Antibody Fv designs against 60S ribosomal protein L36

The target was 60S ribosomal protein L36, with the sequence: MCRQIAREVVGLAPYERRILDMIKTGGSSADKRIYKFAKRRLGSHKRALAKREDIKNVNSQQRARAAAH

The starting Fv, numbered sequentially along each chain, was: VH: EVQLQQSGPELVKPGASVKMSCKASGYTFTDYFIHWNKQSHGKSLEWIGYIDGDGSGTGYNHKFKGKATLTVDKSSSTAYMDVRTLTSEDSAVYYCGREEDFEIAYWGQGTTLTVSS VL: DVLMTQTPLSLPVSLGDQASISCRSSQTEHKELLRLLLEWYLQKPGQSPKLLIYKASDRESGVPDRFSGSGSGTDFTLKISRVEAEDLGVYYCFQSLQVPFTFGGGTKLEIK

Modelled complex:
């Protein structure tokens, strides 16, 4: 809990930033390529899927904050 | 050492089809995408598409939809491209390439296709 | 489709010269992300392309440090300090931000 909140405030690790940037490109092909990138870094199918979804949530939160302005 | 070995040159007549291969070695084939690119003589490269080495998905340049079909055989670590209804405009060198982390870091030697009446 | 425009088309040099090659993109959406998916390839005569630079400025393993890439937005540059004979060939920029992925038209580096 506290770690996730701090991560959103402090920012993302470099590879997580790369995932976020790739999510923003928005292509359906991006999801599979992002997964492969994450799996090679994390070494686990489950961790790769979870990380991709975690960073998708970060993107959605950022977009929601931008829209509220 | 990552290697991509492509099938040999093809000389075919208009209207026929050809299936060329790209055999991978030195890595876990199913962990990476394979891209295909076309280079007509004396011209720039043109991206055709990619295929997941695990066989689960493809992406195509709209110019090649219906013209080129990408497949893989996981048991032989081989990617294939089938080009149908050949015309002289399909004469080119075709390259396969393995995606690393979004870039095409490894390239095959190319397959020369000549379509001649 | 995103057009990648390289200049010059031909770049004659003497060995030891500095060379500079430009790549400009017609990308409009998400253009601030293009540098993350911008590569440079060298195709030497009779050979397949070889990756030199990825993420606009990162050198691939084994690429000499006389190659440097830079740029952001839609404008990118490849510089070669002290050109050597093995640097001759055609240089291509490439974007994989938007499908279809597209190459530049190429810049031929050749001896004067």
């Amino acid at each position: 809990m506290c770690r996730q909140i701090a991560r959103e405030v402090v920012g993302l690790a470099p590879y997580e930033r790369r995932i976020l940037d790739m999510i923003k490109t928005g292509g359906s092909s991006a999801d599979k390529r992002i997964y492969k990138f994450a799996k090679r870094r994390l070494g686990s199918h489950k961790r790769a899927l979870a990380k991709r979804e975690d960073i998708k949530n970060v993107n959605s939160q950022q977009r929601a904050r931008a829209a509220a302005h | 050492e990552v290697q991509l070995q492509q099938s040999g040159p093809e000389l075919v007549k208009p209207g026929a089809s050809v299936k060329m291969s790209c055999k991978a070695s030195g890595y876990t084939f199913t962990d990476y995408f394979i891209h295909w690119n076309k280079q007509s003589h004396g011209k720039s490269l043109e991206w055709i598409g990619y295929i997941d080495g695990d066989g689960s998905g493809t992406g195509y340049n709209h110019k090649f939809k219906g013209k080129a079909t990408l497949t893989v055989d996981k048991s032989s670590s081989t990617a294939y491209m089938d080009v149908r209804t050949l015309t002289s405009e399909d004469s080119a060198v075709y390259y396969c390439g393995r995606e690393e982390d979004f870039e095409i870091a490894y390239w095959g030697q190319g397959t020369t296709l000549t379509v001649s009446s | 489709d995103v057009l990648m425009t390289q200049t010059p088309l031909s770049l004659p040099v003497s060995l030891g010269d500095q060379a500079s090659i430009s790549c400009r993109s017609s990308q409009t959406e998400h253009k601030e992300l293009l540098r993350l998916l911008l590569e440079w390839y060298l195709q030497k005569p009779g050979q397949s392309p070889k990756l030199l630079i990825y993420k606009a400025s990162d050198r691939e393993s084994g690429v000499p440090d006389r190659f440097s890439g830079s740029g952001s937005g839609t404008d990118f540059t490849l510089k070669i300090s002290r050109v050597e004979a093995e640097d001759l060939g055609v240089y291509y920029c490439f974007q994989s931000l938007q499908v279809p992925f597209t190459f530049g038209g190429g810049t031929k580096l050749e001896i004067k």

Every structure and binding outcome described here came from computational prediction, and none was measured.

Trial 1 changed D to N at position 58 of VL, in CDR-L2, where the aspartate had no steady contact with the target. Set against the baseline, at this point the starting design, the variant's predicted binding was about equivalent. N58 also stayed clear of the target, which probably explained why removing this negative charge mattered so little. The substitution was not kept.

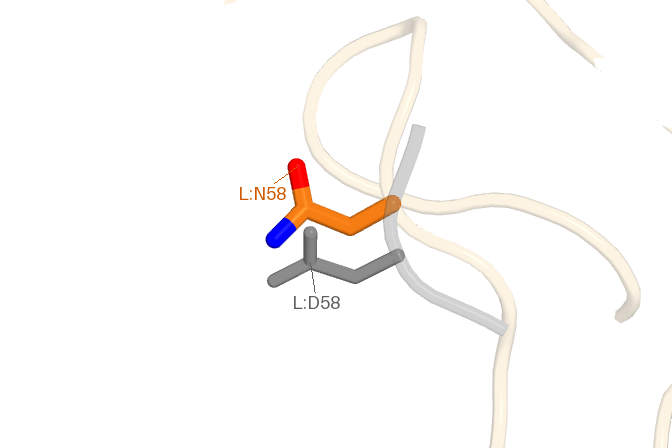
D to N at VL position 58, with the old side chain gray and the new one orange; target residues, blue in these close-ups, are too distant to be drawn here. Here and below, any dashes link polar atoms that lie close in one sampled model; the text follows the consensus of the predictions, so the two can differ.

Trial 2 changed Y to R at position 50 of VH, in CDR-H2. The tyrosine had rested against the target's S29. With arginine present, the binder's hold was predicted to loosen greatly. No reliable bound structure emerged, so the new contacts were unknown. A plausible cause was the positive charge brought close to the target's R33, along with the loss of a flat packing surface. The baseline kept Y50.

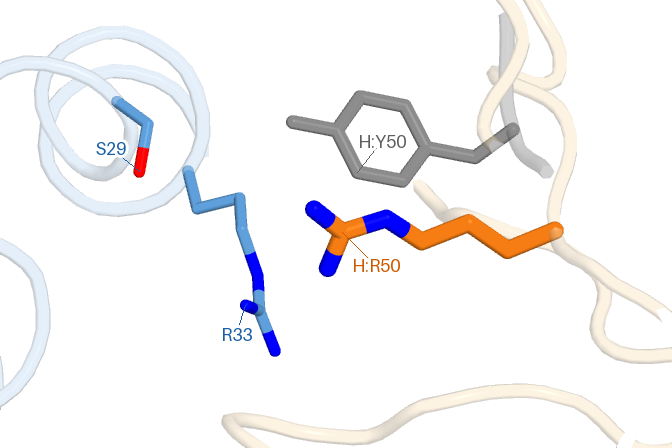
Y to R at VH position 50, with target residues S29 and R33.

Trial 3 made three substitutions in VH: D to E at position 54, S to E at position 56 and E to D at position 99. In CDR-H2, D54 had formed salt bridges with the target's K32 and K36, and S56 had hydrogen-bonded to that K32. In CDR-H3, E99 had paired with the target's R33. The predicted verdict was weaker binding, and the set was dropped.

VH D99 preserved the salt bridge, but E54 only grazed the target's K36 and E56 made no lasting contact. VH Y50 also lost its packing on the target's S29, and VH E100 its backbone hydrogen bond to the target's R40. Extra negative charge was evidently not enough beside these lysines. The longer glutamates may have been poorly placed to reach them, though no substitution was tested alone.

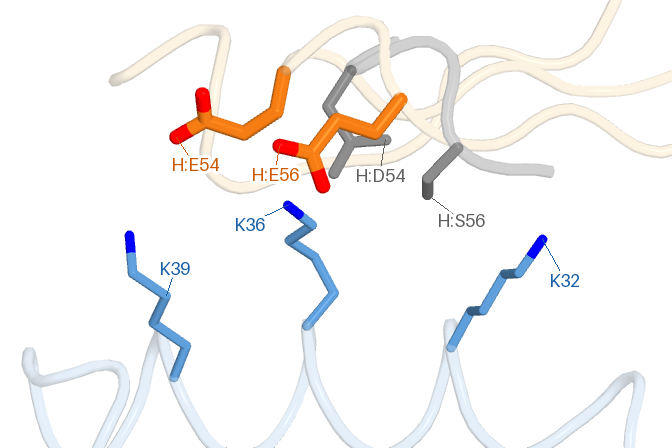
D to E at VH position 54 and S to E at VH position 56, with target residues K32, K36 and K39.

Trial 4 combined D to S at position 54 of VH, D to S at position 101 of VH and L to E at position 36 of VL. VH D54 had bridged the target's K32 and K36, while VH D101, in CDR-H3, had lain against the target's F37 and paired with its R40 and R41. VL L36, in CDR-L1, had touched the target's D21 and hydrogen-bonded through its backbone to the target's R18. Predicted affinity fell sharply, and the variant was discarded. It could not be placed on the target with confidence. Removing two salt-bridging carboxylates and adding one beside the acidic D21 could each have contributed.

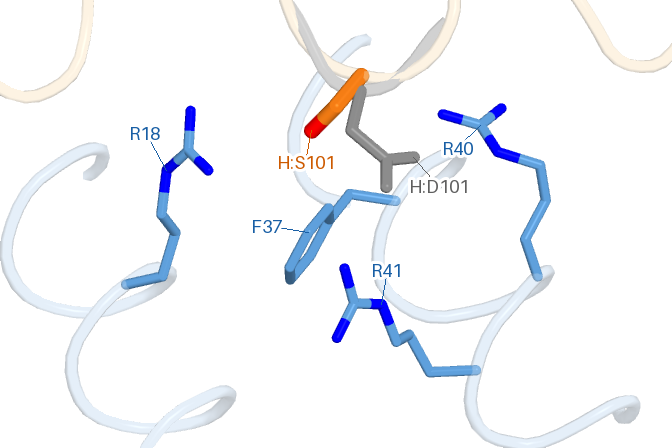
D to S at VH position 101, overlaid on the baseline pose, with target residues R18, F37, R40 and R41.

Trial 5 changed D to E at position 52 of VH and L to F at position 36 of VL. VH D52, in CDR-H2, had shared the target's K32 and K36 with VH D54, and VL L36 had contacted the target's R18 and D21. Compared with the baseline, predicted binding was far worse, and neither substitution was retained. The bound arrangement was uncertain. Both substitutions preserved chemical class while adding size, so crowding or a displaced carboxylate was a reasonable guess.

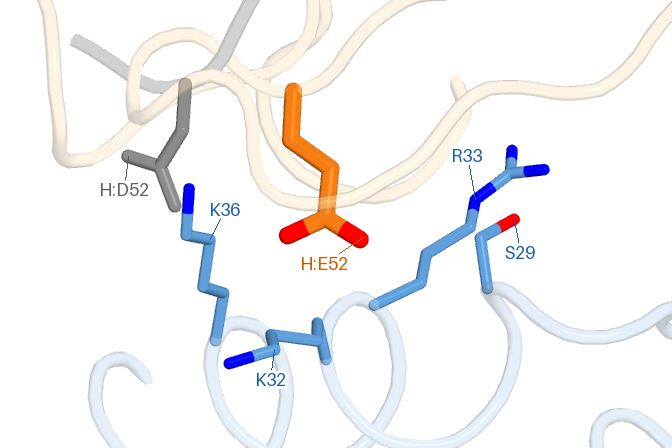
D to E at VH position 52, with target residues S29, K32, R33 and K36.

Trial 6 changed F to Y at position 33 of VH, in CDR-H1. The phenylalanine had packed against the target's K32, R33 and K36. With tyrosine there, the modelled hold on the target weakened severely, and F33 stayed. No dependable complex was obtained. Lysine and arginine have long hydrocarbon stems that can cradle an aromatic ring, and this site may have offered neither room nor a partner for an added hydroxyl.

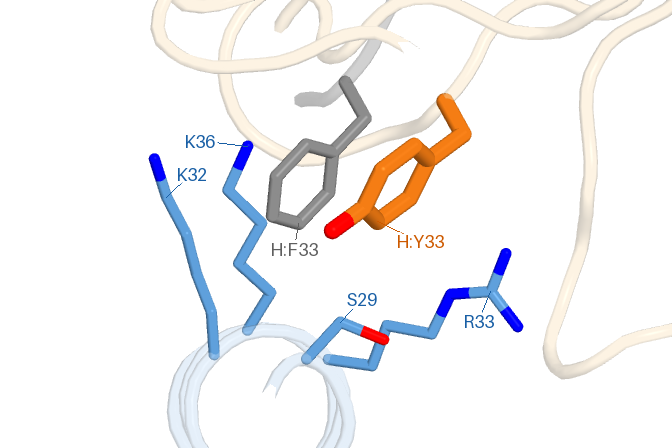
F to Y at VH position 33, with target residues S29, K32, R33 and K36.

Trial 7 made three substitutions in VH: D to F at position 31, F to D at position 33 and D to M at position 101. D31, in CDR-H1, had a salt bridge to the target's K39 and a backbone hydrogen bond to its R40. F33 had lain on the target's K32, R33 and K36, and D101 had engaged its F37, R40 and R41. The computed verdict was much poorer binding, so the baseline stood. The variant had no convincing bound position. It had put nonpolar groups where charges paired and a charge where a ring packed, and any of these mismatches might have been responsible.

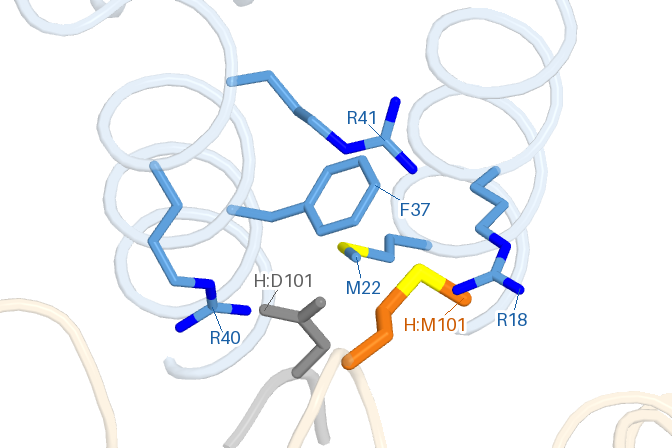
D to M at VH position 101, with target residues R18, M22, F37, R40 and R41.

Trial 8 changed L to A at position 36 of VL, the residue that touched the target's D21 and made a backbone hydrogen bond to its R18. Predicted affinity improved, and this variant became the baseline.

VL A36 kept both contacts, so the leucine's bulk was not needed for either. Elsewhere, VH E103 gained a salt bridge to the target's R18, and VH Y50 shifted its packing from the target's S29 to its R33. The salt bridge from VH D31 to the target's K39 disappeared, as did the backbone hydrogen bond from VH F102 to the target's R33. The smaller side chain probably let the Fv settle a little differently. That reading was compatible with the earlier losses involving glutamate and phenylalanine here, although those variants carried other changes.

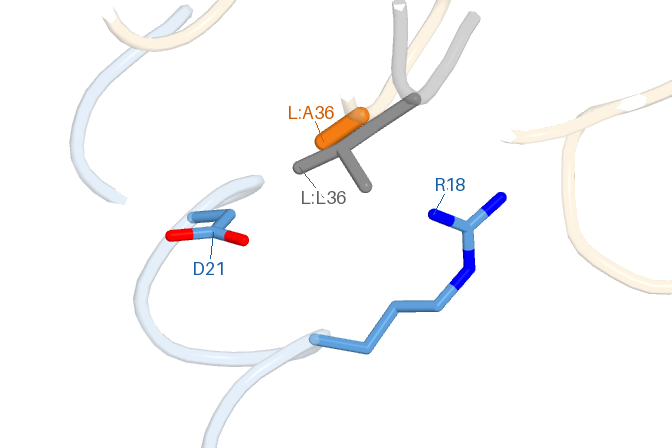
L to A at VL position 36, with target residues R18 and D21.

Trial 9 made two substitutions in VL: K to P at position 31, in CDR-L1, and V to K at position 99, in CDR-L3. Neither original residue had consistently touched the target. Against the baseline, binding was predicted to be better, and both were carried forward. VL P31 made no steady contact and VL K99 only brushed the target's S29, so the contacts did not explain the gain. Proline might have stiffened its loop, but its effect could not be separated from the lysine's.

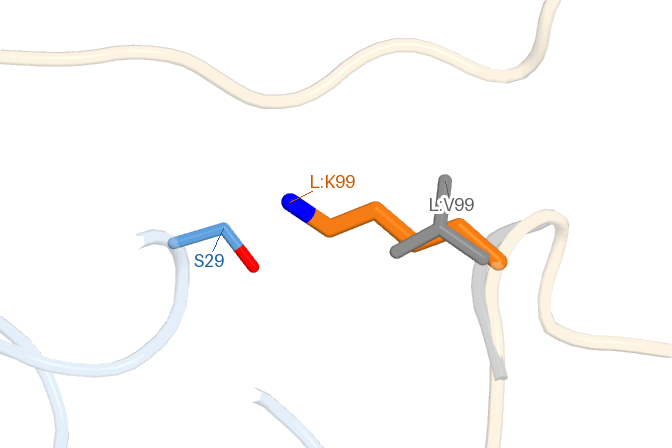
V to K at VL position 99, with target residue S29.

Trial 10 changed D to Y at position 31 of VH and L to H at position 37 of VL. VH D31 still had its backbone hydrogen bond to the target's R40, and VL L37, in CDR-L1, had packed against the target's M22. With this pair present, the hold was expected to loosen greatly, and the baseline was unchanged. The prediction gave no trustworthy complex. A polar histidine may have suited the methionine poorly, or replacing an acid with a bulky ring may have been costly beside the target's K39 and R40.

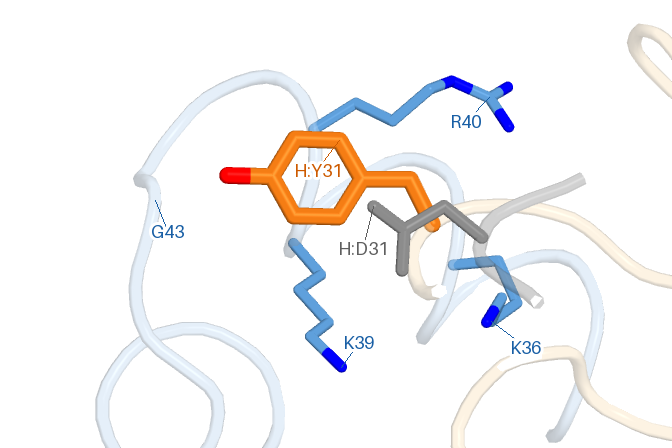
D to Y at VH position 31, with target residues K36, K39, R40 and G43.

Trial 11 changed L to E at position 33 of VL, in CDR-L1. The leucine had lain against the target's K24 and T25. The predicted verdict was far weaker binding, and L33 was retained.

VL E33 still packed on the target's K24 and formed salt bridges with it and with the target's R17. VH D101 also recovered a salt bridge to the target's R40 that the baseline by then lacked. However, the glutamate lost the contact with the target's T25 and sat near its negatively charged D21. That repulsion and the loss of nonpolar packing apparently outweighed the new ion pairs, which often contribute little when exposed to water.

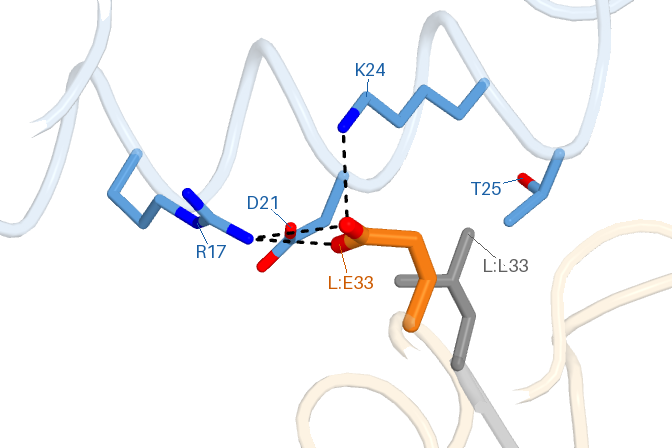
L to E at VL position 33, with target residues R17, D21, K24 and T25.

Trial 12 combined G to A at position 57 of VH, E to A at position 60 of VL and L to G at position 97 of VL. The first two, in CDR-H2 and CDR-L2, had no regular contact with the target, while VL L97, in CDR-L3, had packed on the target's T25. Computed affinity rose, and all three entered the baseline.

VH A57 now packed against the target's K32, VL A60 remained out of contact, and VL G97 scarcely reached the target's T25. VH D101 regained its salt bridge to the target's R40. The added methyl group against the lysine may have helped, as may the space freed in CDR-L3, but no one substitution could be credited.

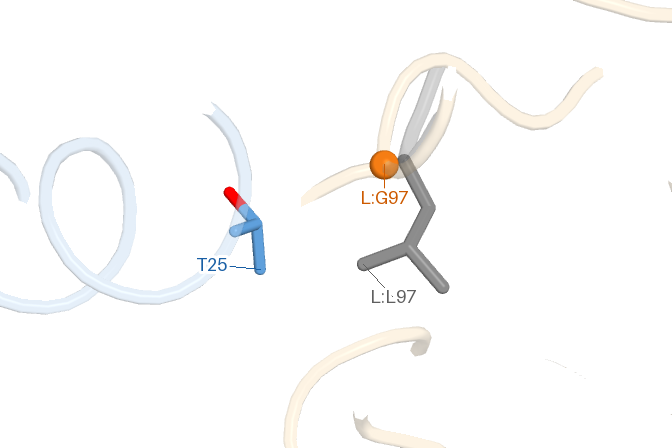
L to G at VL position 97, with target residue T25.

Trial 13 repeated D to N at position 58 of VL on the updated baseline, where the aspartate still did not engage the target. Predicted binding was judged roughly equivalent, and D58 stayed. The asparagine again found no partner, suggesting that this charge mattered little in either background.

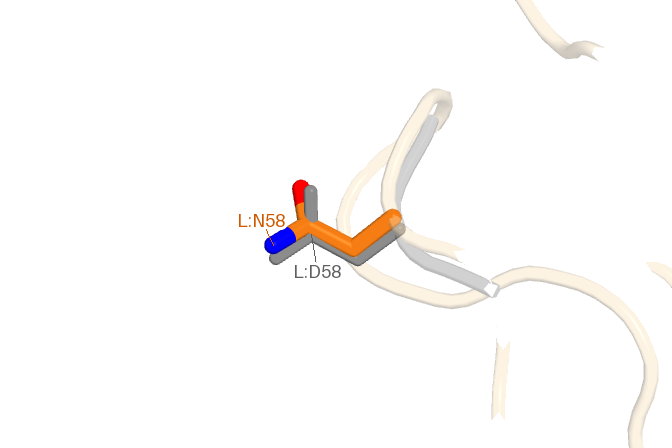
D to N at VL position 58, with no target residue near enough to be drawn.

Trial 14 changed R to K at position 35 of VL, a CDR-L1 residue with no steady target contact. With lysine present, the hold was predicted to stay about the same, and the substitution was not adopted. VL K35 made no lasting contact either, and exchanging one positive side chain for another probably left the interface undisturbed.

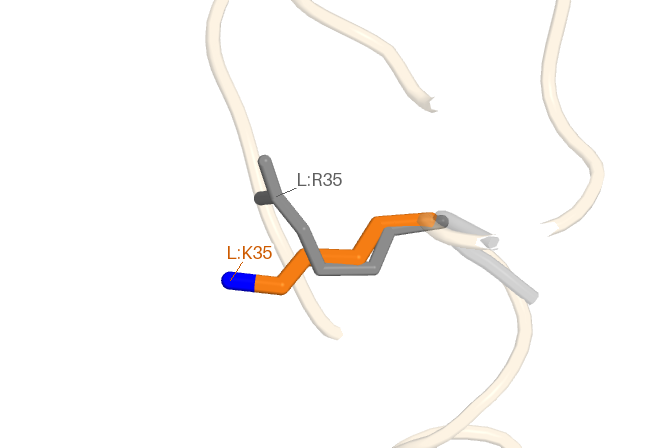
R to K at VL position 35, with no target residue close enough to appear.

Trial 15 combined Y to V at position 50 of VH, L to G at position 33 of VL and K to P at position 55 of VL. VH Y50 had packed on the target's R33, and VL L33 on its K24 and T25. VL K55, in CDR-L2, had lain against the target's R18 despite their like charges. The modelled verdict was much worse binding, and the set was rejected.

VH V50 lost steady contact, while VL G33 and P55 only skimmed the target's T25 and R18, respectively. VH A57 also came away from the target's K32. The loss of packing at several sites probably outweighed both the relief of charge repulsion and a new backbone hydrogen bond from VL S96 to the target's R33.

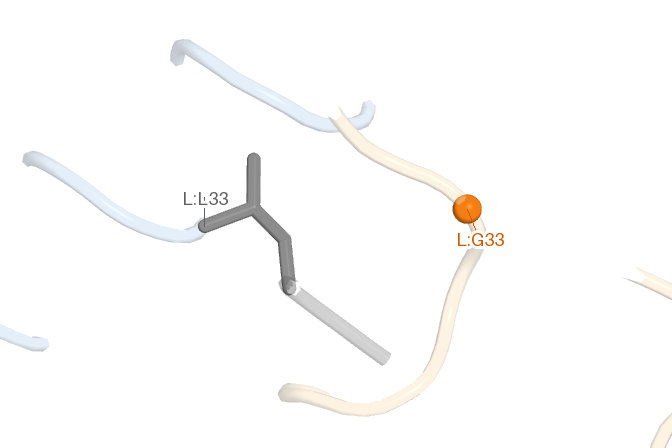
L to G at VL position 33, with the previous binder overlaid on the new pose and no target residue near enough to be drawn.

Trial 16 changed F to Y at position 102 of VH, in CDR-H3. The phenylalanine had nestled among the target's R18, M22, R33, I34 and F37. Predicted affinity dropped steeply, and F102 was kept. The variant could not be positioned reliably. In such a largely nonpolar pocket, the hydroxyl would probably have clashed or been buried without a hydrogen-bonding partner.

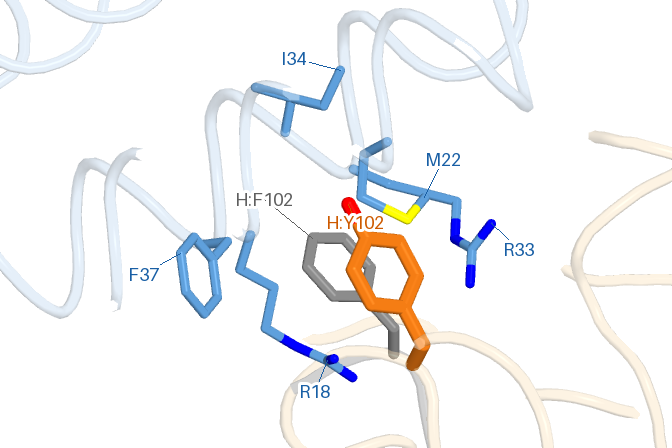
F to Y at VH position 102, overlaid on the baseline pose, with target residues R18, M22, R33, I34 and F37.

Trial 17 made two substitutions in CDR-H3 of VH: D to Y at position 101 and E to R at position 103. D101 had paired with the target's R40 and R41, packed on its F37 and made a backbone hydrogen bond to its R18. E103 had a salt bridge to that same R18. Relative to the baseline, predicted binding was far worse, and both acids stayed. No credible bound structure resulted. Removing two negative charges and adding a positive one among three target arginines was the likely cause.

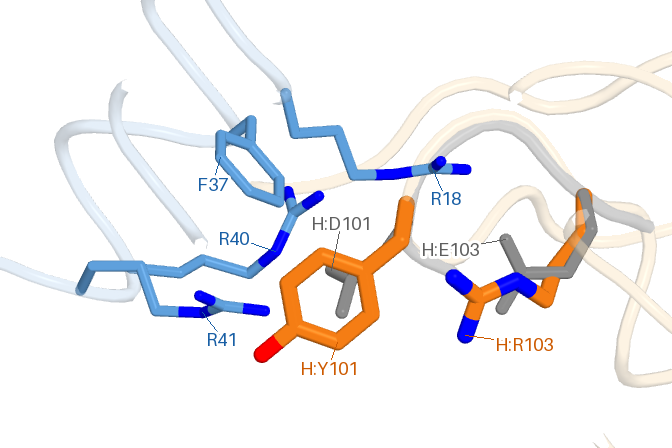
D to Y at VH position 101 and E to R at VH position 103, overlaid on the baseline pose, with target residues R18, F37, R40 and R41.

Trial 18 changed F to L at position 102 of VH, where the ring had contacted the target's R18, M22, R33, I34 and F37. With leucine in place, the hold was predicted to loosen greatly, and the baseline stood.

VH L102 reached only the target's R18 and M22. VH D101 lost its backbone hydrogen bond to the target's R18 and its salt bridge to the target's R40, and VL L37 left the target's M22. Together with the tyrosine result, this suggested that the pocket needed a full, nonpolar ring, which also held neighboring contacts in place.

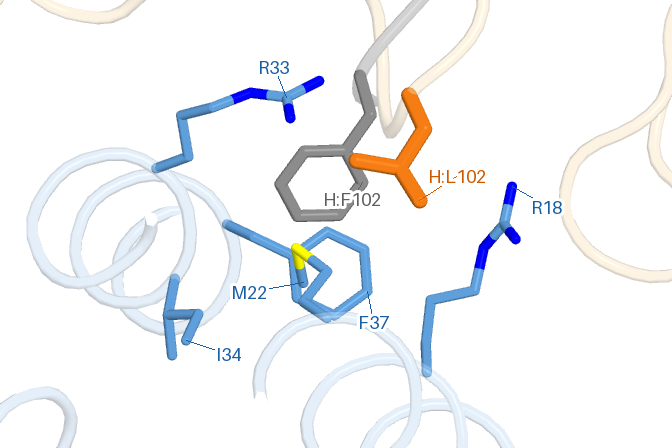
F to L at VH position 102, with target residues R18, M22, R33, I34 and F37.

The best design was the one from trial 12, carrying A57 in VH and P31, A36, A60, G97 and K99 in VL. It had a confidently modelled interface and was predicted to bind far better than the starting Fv. Its sequence was: VH: EVQLQQSGPELVKPGASVKMSCKASGYTFTDYFIHWNKQSHGKSLEWIGYIDGDGSATGYNHKFKGKATLTVDKSSSTAYMDVRTLTSEDSAVYYCGREEDFEIAYWGQGTTLTVSS VL: DVLMTQTPLSLPVSLGDQASISCRSSQTEHPELLRALLEWYLQKPGQSPKLLIYKASDRASGVPDRFSGSGSGTDFTLKISRVEAEDLGVYYCFQSGQKPFTFGGGTKLEIK

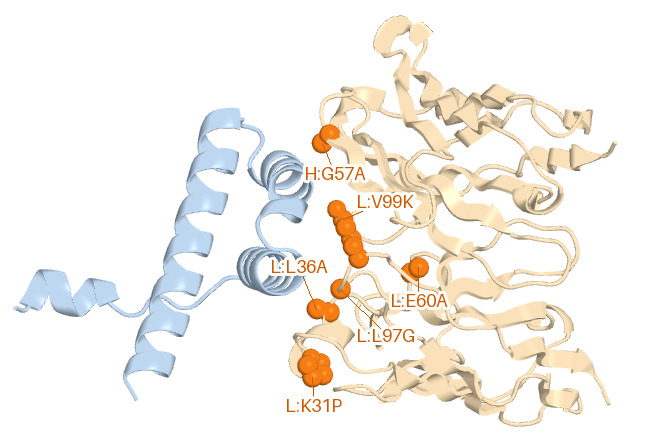
The whole final complex, with the target pale blue, the binder pale orange and side chains that differ from the start shown as orange spheres.

On this helical, strongly basic surface, the predictions favored nonpolar rings surrounded by well-placed acids. VH F102 filled the pocket formed by the target's R18, M22, R33, I34 and F37, and VH F33 lay on its K32, R33 and K36. Tyrosine was strongly disfavored at both positions, as were leucine at VH 102 and arginine in place of VH Y50.

The favored acids were VH D52 and D54 for the target's K32 and K36, VH E99 for its R33, VH D101 for its R40 and R41, and VH E103 for its R18. Every variant that altered any of them was predicted to bind less well, though always with several substitutions at once, so their individual importance remained uncertain.

Along the target's D21, M22, K24 and T25, the predictions favored nonpolar contacts from VL: leucines at positions 33 and 37 and a small alanine at position 36, the only gain traced to a single substitution. They argued against lengthening the CDR-H2 aspartates, stripping away several packing side chains together, or adding an acid near the target's D21, even one that made new salt bridges.